Minibinder variants against a Flavobacteriales DinB family protein

An arginine on one helix of the target, a DinB family protein from a Flavobacteriales bacterium, sat among leucine, glycine and aspartate residues of the starting design, a three-helix minibinder. All structures and binding effects here were computed, and no binder was made or measured.

Target sequence: MKYEKTTKLYLDKLAVYQEEHLQAIPPDEGWSLGQVYVHLILANDHFFLKNAKRCLSKEDTQRGGRKNRNGKIIFLLGGFPNMKYKMPKAVEVIPRPPESLEELRGKLLKSIDIGKEIAKQLEGYDPKEKIQHPAFGYLNAKEWFNMCEMHFRHHLRQIKSLEKFLSIRNN

Starting binder: SKDERIVKEFRKFLRKRIRGVKKDLKDLGPDEGDIENLKHLQTLLKNVKTAEDVDKMKIEFAL

Here is the predicted structure of the unmutated complex.
């Protein structure tokens, strides 16, 4: 399953980081490694997996509805397109840095396990129960779940750039 | 104030997204999903009043 492959990659990378790597801010003043991991966990827990669960339980869903053009593209290609609209810095979601590797690993494992449980429930899902994504249109439970892995893959370029900045070598 | 700036900037962001969807509809032709997305964005813009509203909504736009 792509979800397990991509999440394992993130776990394996985390296992070779040191505490100081989590906090170091890159020269462009973007996010630290710790902040990228926290962002991914928060997006899964409070958005993608939350809405997948709501679709599965029929909570505040609509039967039917369509993906917009960008949504059709991401699910056809299996990955996020180049996004044209970035949030301004004044309203940017700035992830809290984690306190430790131990805390971050624990939260990541918990989030991954929730995703695995949702994946089991998808075998009987109703594809017409949908919730609207503000960028991609109406998505069903499977599509909301699949966004977790797509989002992890989307951030790999950022992760690799940070690893290069920190001189972290991964084979 | 800081809260007023946050609301103002988020509303500006929403207006930029709305203009982009309108441009796509003009340039690429009609699409039911884009029309529904436009209505959704317009509803968000109408309803965002406080910094707390921004905090609740902004995770859905963070990639």
């Amino acid at each position: 399953m792509k979800y397990e492959k991509t999440t394992k990659l993130y776990l394996d990378k985390l296992a070779v980081y040191q505490e100081e790597h989590l906090q170091a801010i890159p020269p462009d003043e973007g996010w630290s490694l710790g902040q990228v991991y926290v962002h991914l966990i928060l997006a899964n827990d409070h958005f993608f997996l939350k809405n997948a669960k709501r679709c599965l339980s029929k909570e505040d869903t609509q039967r039917g509805g369509r993906k917009n053009r960008n949504g059709k593209i991401i699910f056809l290609l299996g990955g996020f397109p180049n996004m044209k609209y970035k949030m301004p810095k004044a309203v940017e979601v700035i992830p809290r840095p984690p306190e430790s590797l131990e805390e971050l690993r624990g939260k990541l494992l918990k989030s991954i396990d929730i995703g695995k449980e949702i994946a089991k429930q998808l075998e009987g899902y109703d594809p017409k129960e949908k919730i609207q994504h503000p960028a991609f249109g109406y998505l069903n439970a499977k599509e909301w779940f699949n966004m977790c892995e797509m989002h992890f893959r989307h951030h790999l370029r950022q992760i690799k750039s940070l690893e290069k900045f920190l001189s972290i070598r991964n084979n | 104030s800081k809260d007023e700036r946050i609301v103002k900037e988020f509303r500006k962001f929403l207006r930029k997204r709305i203009r982009g969807v309108k441009k796509d509809l003009k340039d690429l032709g009609p699409d039911e999903g884009d029309i529904e997305n436009l209505k959704h964005l317009q509803t968000l813009l109408k309803n965002v009043k406080t910094a707390e509203d921004v905090d609740k909504m902004k995770i859905e736009f963070a990639l």

That arginine was target R69. Elsewhere, the binder's first helix lay along the target loop from Y85 to V91, its second reached N68, Q132 and P134, and its third met F47, M87 and V93. Each variant was compared with the parent sequence, the best design up to that point.

1. The first mutation was D34->E, in the binder's second helix. The aspartate had packed against target R69, formed a salt bridge with it and hydrogen bonded to its backbone. The variant underperformed in silico and was dropped. It gave no reliable bound structure. Since glutamate keeps the charge but adds a methylene, the position of the carboxylate probably mattered.

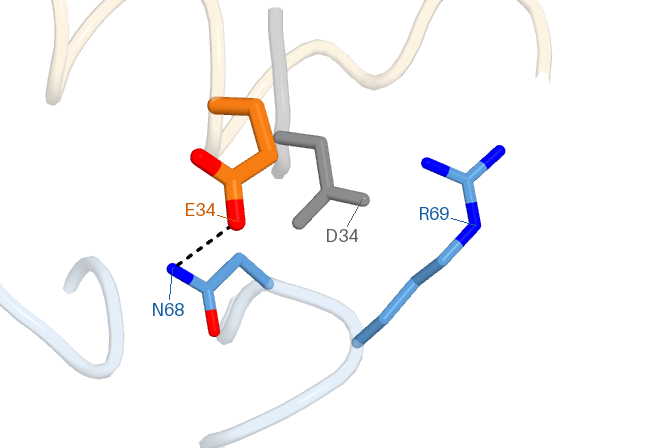
D34->E near target N68 and R69, with the old side chain gray, the new one orange and target residues blue. Only one of the repeated predictions is pictured each time, with dashes for its possible hydrogen bonds; a bond that most other predictions lack is treated as absent in the text.

2. R5->V, F13->W and D34->S were made together. Binder R5 had only grazed target A90, F13 had rested on Y85 through P88, and D34 had held R69. This variant was expected to be a weaker binder, and the starting sequence stayed. Its placement on the target was uncertain. Serine cannot form the salt bridge and tryptophan may have crowded the loop, but neither effect was isolated.

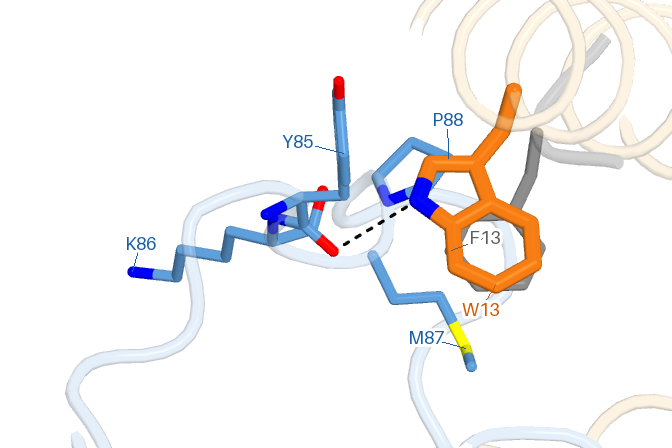
F13->W beside target Y85, K86, M87 and P88.

3. V48->A shortened a binder loop residue that had no lasting contact with the target. The variant outperformed the start in silico by a wide margin and became the parent sequence. Alanine stayed off the target too, but binder L28 and E36 gained backbone hydrogen bonds to target R69 and Q132, respectively, and binder N37 now packed on N68. The effect appeared indirect: a smaller loop residue may have let the helices settle differently.

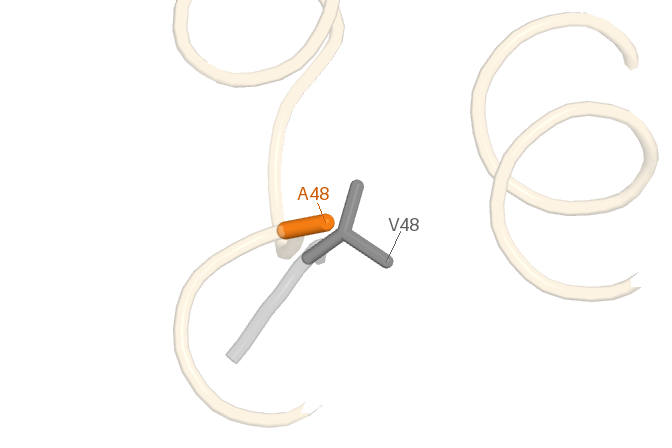
V48->A, with no target residue near enough to draw.

4. E36->Q removed a charge from the second helix, where the glutamate had packed on target Y138 and bonded to Q132 through its backbone. A weaker binder was expected, so the mutation was not kept. Glutamine retained Y138 but traded the Q132 bond for one to the backbone of target R66. Binder N37 also lost its bond to Q132, and L63 left target F136. Those losses may have mattered more than the charge.

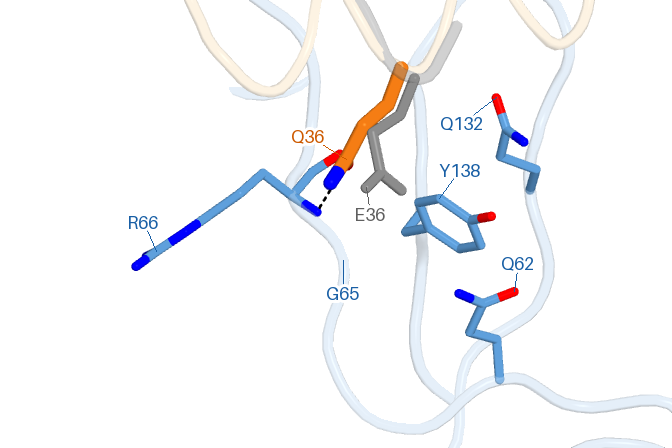
E36->Q among target Q62, G65, R66, Q132 and Y138.

5. K58->M replaced a third-helix lysine that had packed on target V91 and V93 and hydrogen bonded to the V91 backbone. In silico the variant underperformed, leaving the parent sequence in place. Methionine lay on M87 and V93 without that bond. Binder F10 gained target M87, but both it and I6 lost V91, and N37 no longer packed on N68. This greasy loop seemed to need a hydrogen bond donor as well as packing.

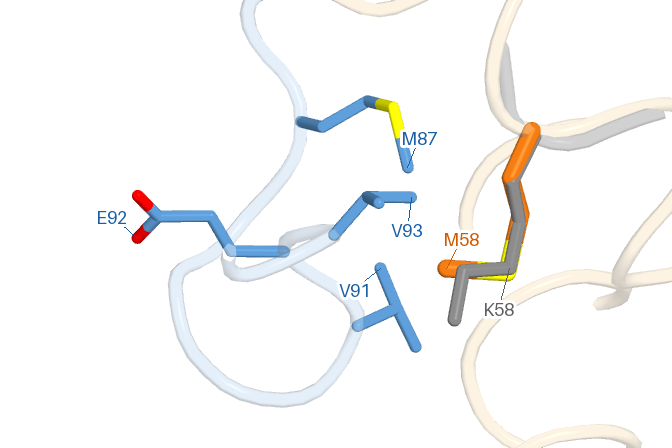
K58->M with target M87, V91, E92 and V93.

6. D34->E returned alongside H40->I and A62->D. Binder D34 had paired with target R69, H40 had lain on Q132 and P134, and A62 had touched V93. The combination was expected to be a much weaker binder and was set aside. No dependable complex emerged. D34->E had already hurt alone, and a charge against nonpolar V93 could have added to the cost, though the shares were unknown.

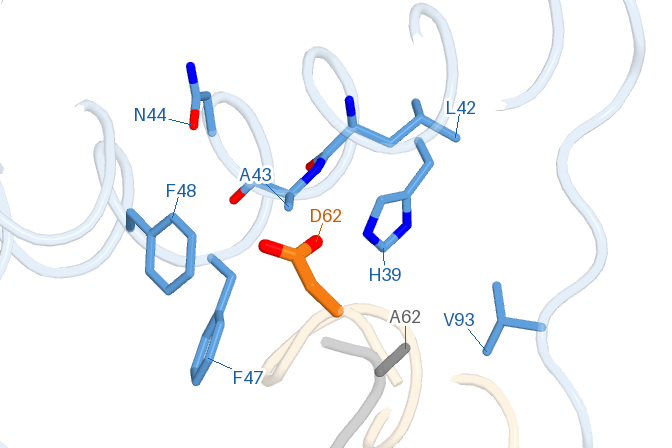
A62->D, laid onto the earlier design's pose, with target H39, L42, A43, N44, F47, F48 and V93.

7. E60->Q altered a third-helix residue that had packed against target F47 and P134. The variant performed about as well as the parent sequence in silico and did not replace it. Glutamine kept both contacts, although binder E36 and N37 lost their bonds to target Q132. The side chain's shape apparently counted for more here than its charge.

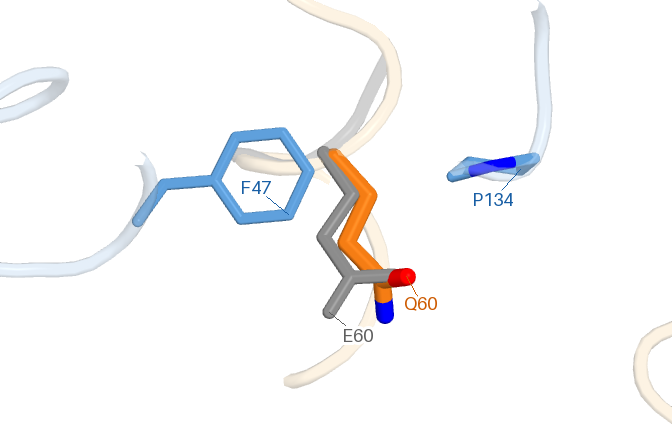
E60->Q against target F47 and P134.

8. I59->V, F61->Y and L63->K changed the binder's C-terminal end. I59 had brushed target A43, F47 and V93, and F61 had packed on M87 and P134. L63 had nestled against F80, M83 and F136, with its backbone bonded to H155. The variant underperformed badly in silico and was discarded. Its binding mode was unresolved. A hydroxyl and a charge were plausibly unwelcome on these nonpolar surfaces, but no single mutation could be blamed.

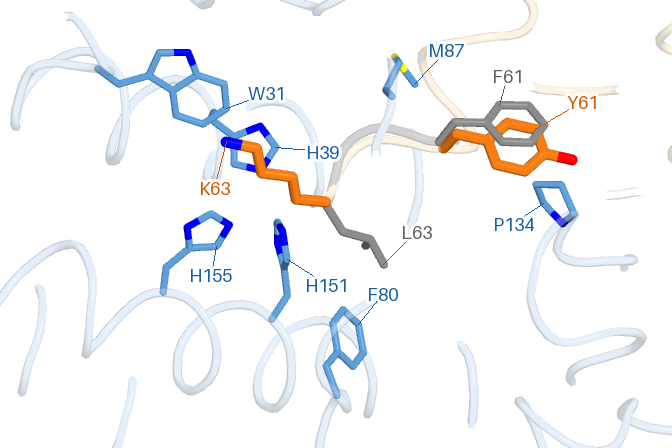
L63->K and F61->Y near target W31, H39, F80, M87, P134, H151 and H155.

9. L41->M changed a second-helix leucine that had only skimmed target P134. Much weaker binding was expected, and leucine was retained. Methionine skimmed P134 just as lightly. Binder N37 gained a bond to the target H133 backbone and K58 gained M87, while L63 lost F136. These shifts did not explain so large a drop; the binder's own packing may have suffered.

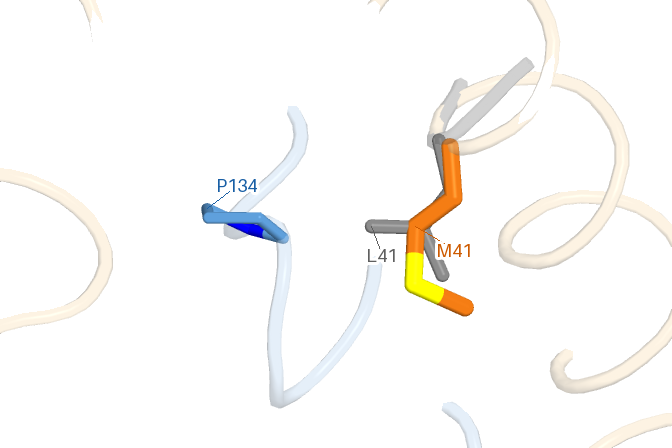
L41->M next to target P134.

10. D31->E, L44->F and K58->Y came together. Binder D31 had packed on target R69 and formed a salt bridge with K72, L44 had lightly touched P134, and K58 had packed on V91 and V93 while bonding to the V91 backbone. The parent sequence stayed, as this variant underperformed in silico. E31 and F44 made no persistent target contact, and Y58 merely grazed V91. Binder I59 gained target F47, but L28 lost its bond to R69, E32 its salt bridge to R66 and N37 its bond to Q132. The loss of polar contacts was a likely cause, though it could not be assigned to one mutation.

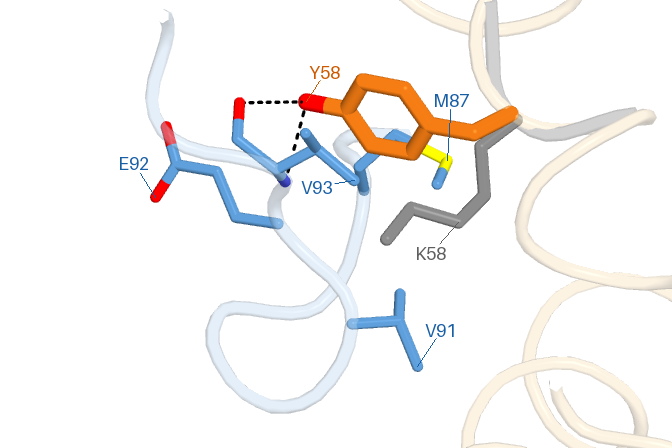
K58->Y with target M87, V91, E92 and V93.

11. N37->W put a large ring in the second helix, where asparagine had packed on target N68 and hydrogen bonded to N68, Q132 and the P134 backbone. The result was expected to be a far weaker binder and was not carried forward. It could not be placed reliably on the target. Tryptophan was probably too bulky for this polar gap.

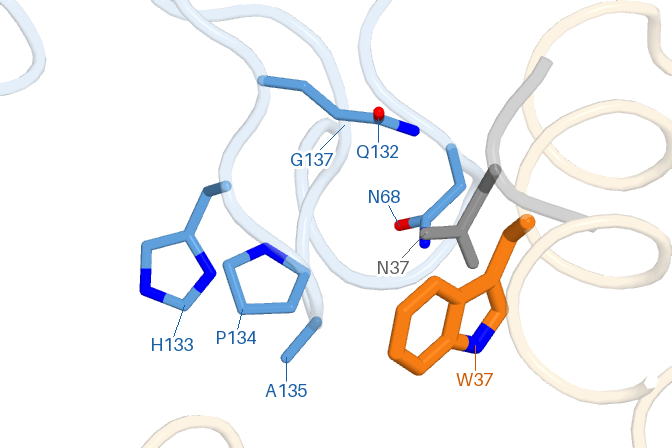
N37->W among target N68, Q132, H133, P134, A135 and G137.

12. L63->Y enlarged the binder's last residue, which had packed on target F80, M83 and F136 and bonded to H155 through its backbone. In silico it fell far below the parent sequence, which was kept. No trustworthy bound structure was obtained. Despite the aromatic neighbors, the pocket may have lacked room for a rigid ring with a polar tip.

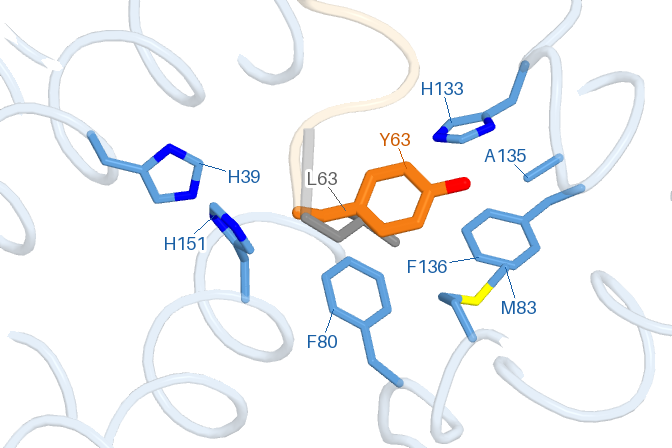
L63->Y with target H39, F80, M83, H133, A135, F136 and H151.

13. L63->V shortened the same leucine, with its contacts to target F80, M83, F136 and H155. This variant was expected to bind much more weakly and was dropped. Its position on the target was again uncertain. Valine is nonpolar but shorter and branched nearer the backbone, so together with tyrosine it suggested a pocket selective for leucine's shape.

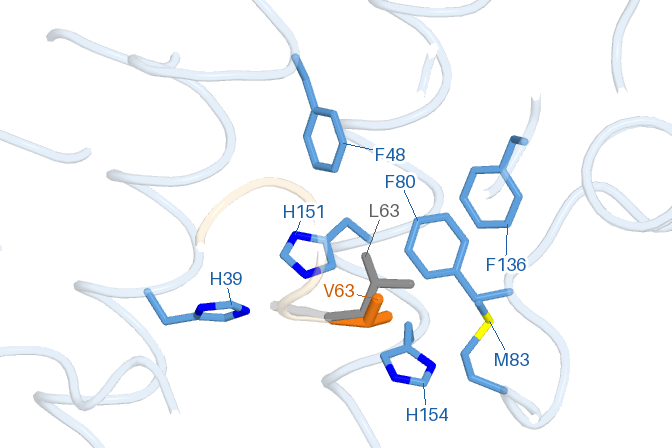
L63->V with target H39, F48, F80, M83, F136, H151 and H154.

14. F10->H, D24->H and E60->I were combined. Binder F10 had packed on target V91, D24 had been in faint contact with R69, and E60 had lain on F47 and P134. The variant strongly underperformed in silico, so none was adopted. With no credible complex, the cause stayed open. A more polar ring at position 10 or a shorter, branched side chain at 60 could each have disturbed packing.

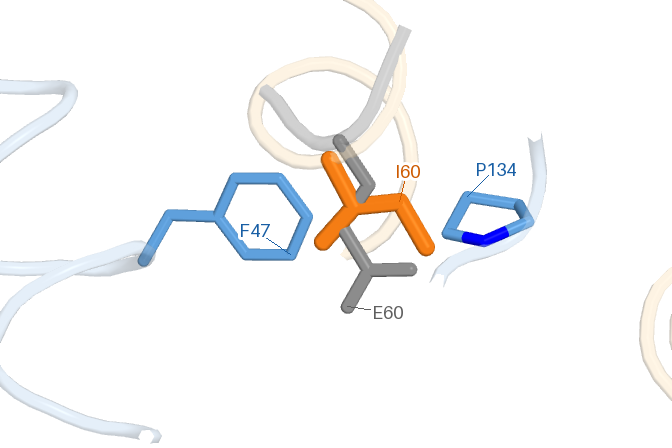
E60->I beside target F47 and P134.

15. D24->I replaced the first-helix aspartate that had only just reached target R69. The variant was expected to be a stronger binder and became the parent sequence. Isoleucine packed on R69. An arginine offers a hydrocarbon stem as well as a charge, and with binder D34 already pairing with that charge, a nonpolar neighbor may have been more useful than a loosely placed acid.

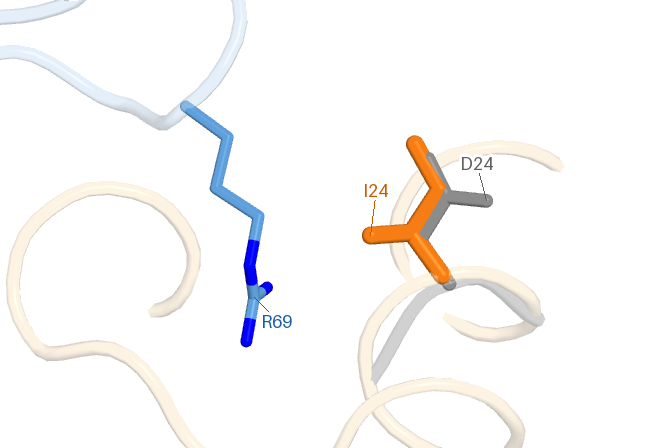
D24->I next to target R69.

16. L25->I, N37->T and K58->R were made at once. Binder L25 had grazed target R69, and N37 had bonded to N68, Q132 and the P134 backbone. K58 had packed on M87, V91 and V93 and bonded to the V91 backbone. The variant outperformed the parent sequence in silico, and all three mutations were carried forward. I25 had no stable target contact and T37 kept only the N68 bond, while R58 kept the lysine's contacts and added a bond to the E92 backbone. Binder H40 gained a bond to target Q132 and L63 reached Y85, whereas I24 lost its packing on R69 and L41 on P134. Arginine's additional donors may have helped, but no variant separated the mutations.

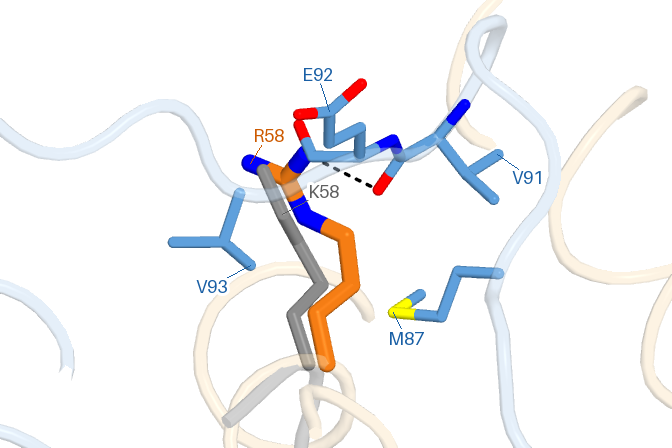
K58->R with target M87, V91, E92 and V93.

17. E36->Q was applied to the new parent sequence, in which the glutamate had packed on target Y138, bonded to the R66 backbone and reached Q132 through its own backbone. Expected binding was essentially unchanged, and glutamate stayed. Glutamine kept R66 and Y138 but lost Q132. The earlier penalty seemed to depend on context, perhaps because binder T37, unlike N37, had no Q132 bond to lose.

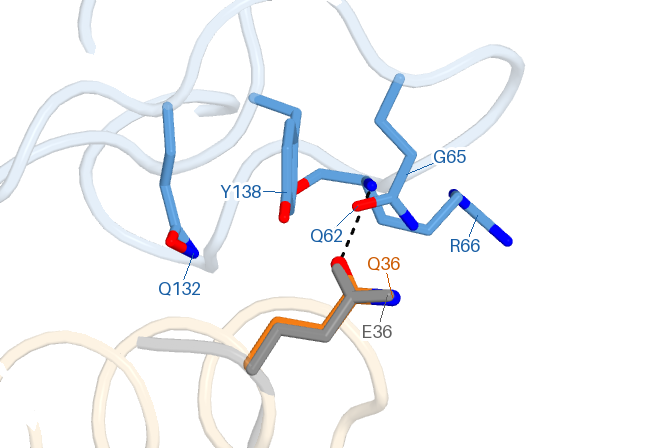
E36->Q in the later design, among target Q62, G65, R66, Q132 and Y138.

The best design came from variant 16 and carried D24->I, L25->I, N37->T, V48->A and K58->R. It far outperformed the start in silico, and its interface was predicted with confidence.

Final binder: SKDERIVKEFRKFLRKRIRGVKKIIKDLGPDEGDIETLKHLQTLLKNAKTAEDVDKMRIEFAL

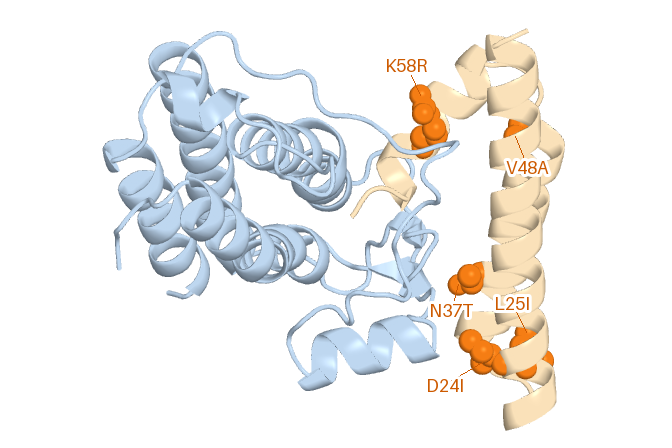
The whole final complex, with the target pale blue, the binder pale orange and side chains that differ from the start as orange spheres.

Around target R69, the predictions favored a short acid at binder position 34, where even glutamate was costly. Binder D31 and E32 supplied salt bridges to target K72 and R66, and the L28 and G29 backbones bonded to R69. Isoleucine was preferred to aspartate at 24, although its packing on R69 did not persist. Near target N68 and Q132, they favored a small polar residue at binder position 37, supported by H40.

Along the target loop from M87 to V93, the predictions favored a long, basic side chain at binder position 58, able both to pack and to bond to the backbone. Binder F10, F13, F61 and A62 provided nonpolar packing there, though none was varied alone. Position 60 accepted glutamate or glutamine against target F47 and P134. Position 63 called for leucine, which finally packed on target F80, Y85 and F136 with its backbone bonded to H39, H151 and H155.

The predictions argued against tryptophan at binder position 37, methionine at 58, and tyrosine or valine at 63. Residues with little or no target contact mattered too: leucine was strongly favored over methionine at 41, and alanine over valine at 48.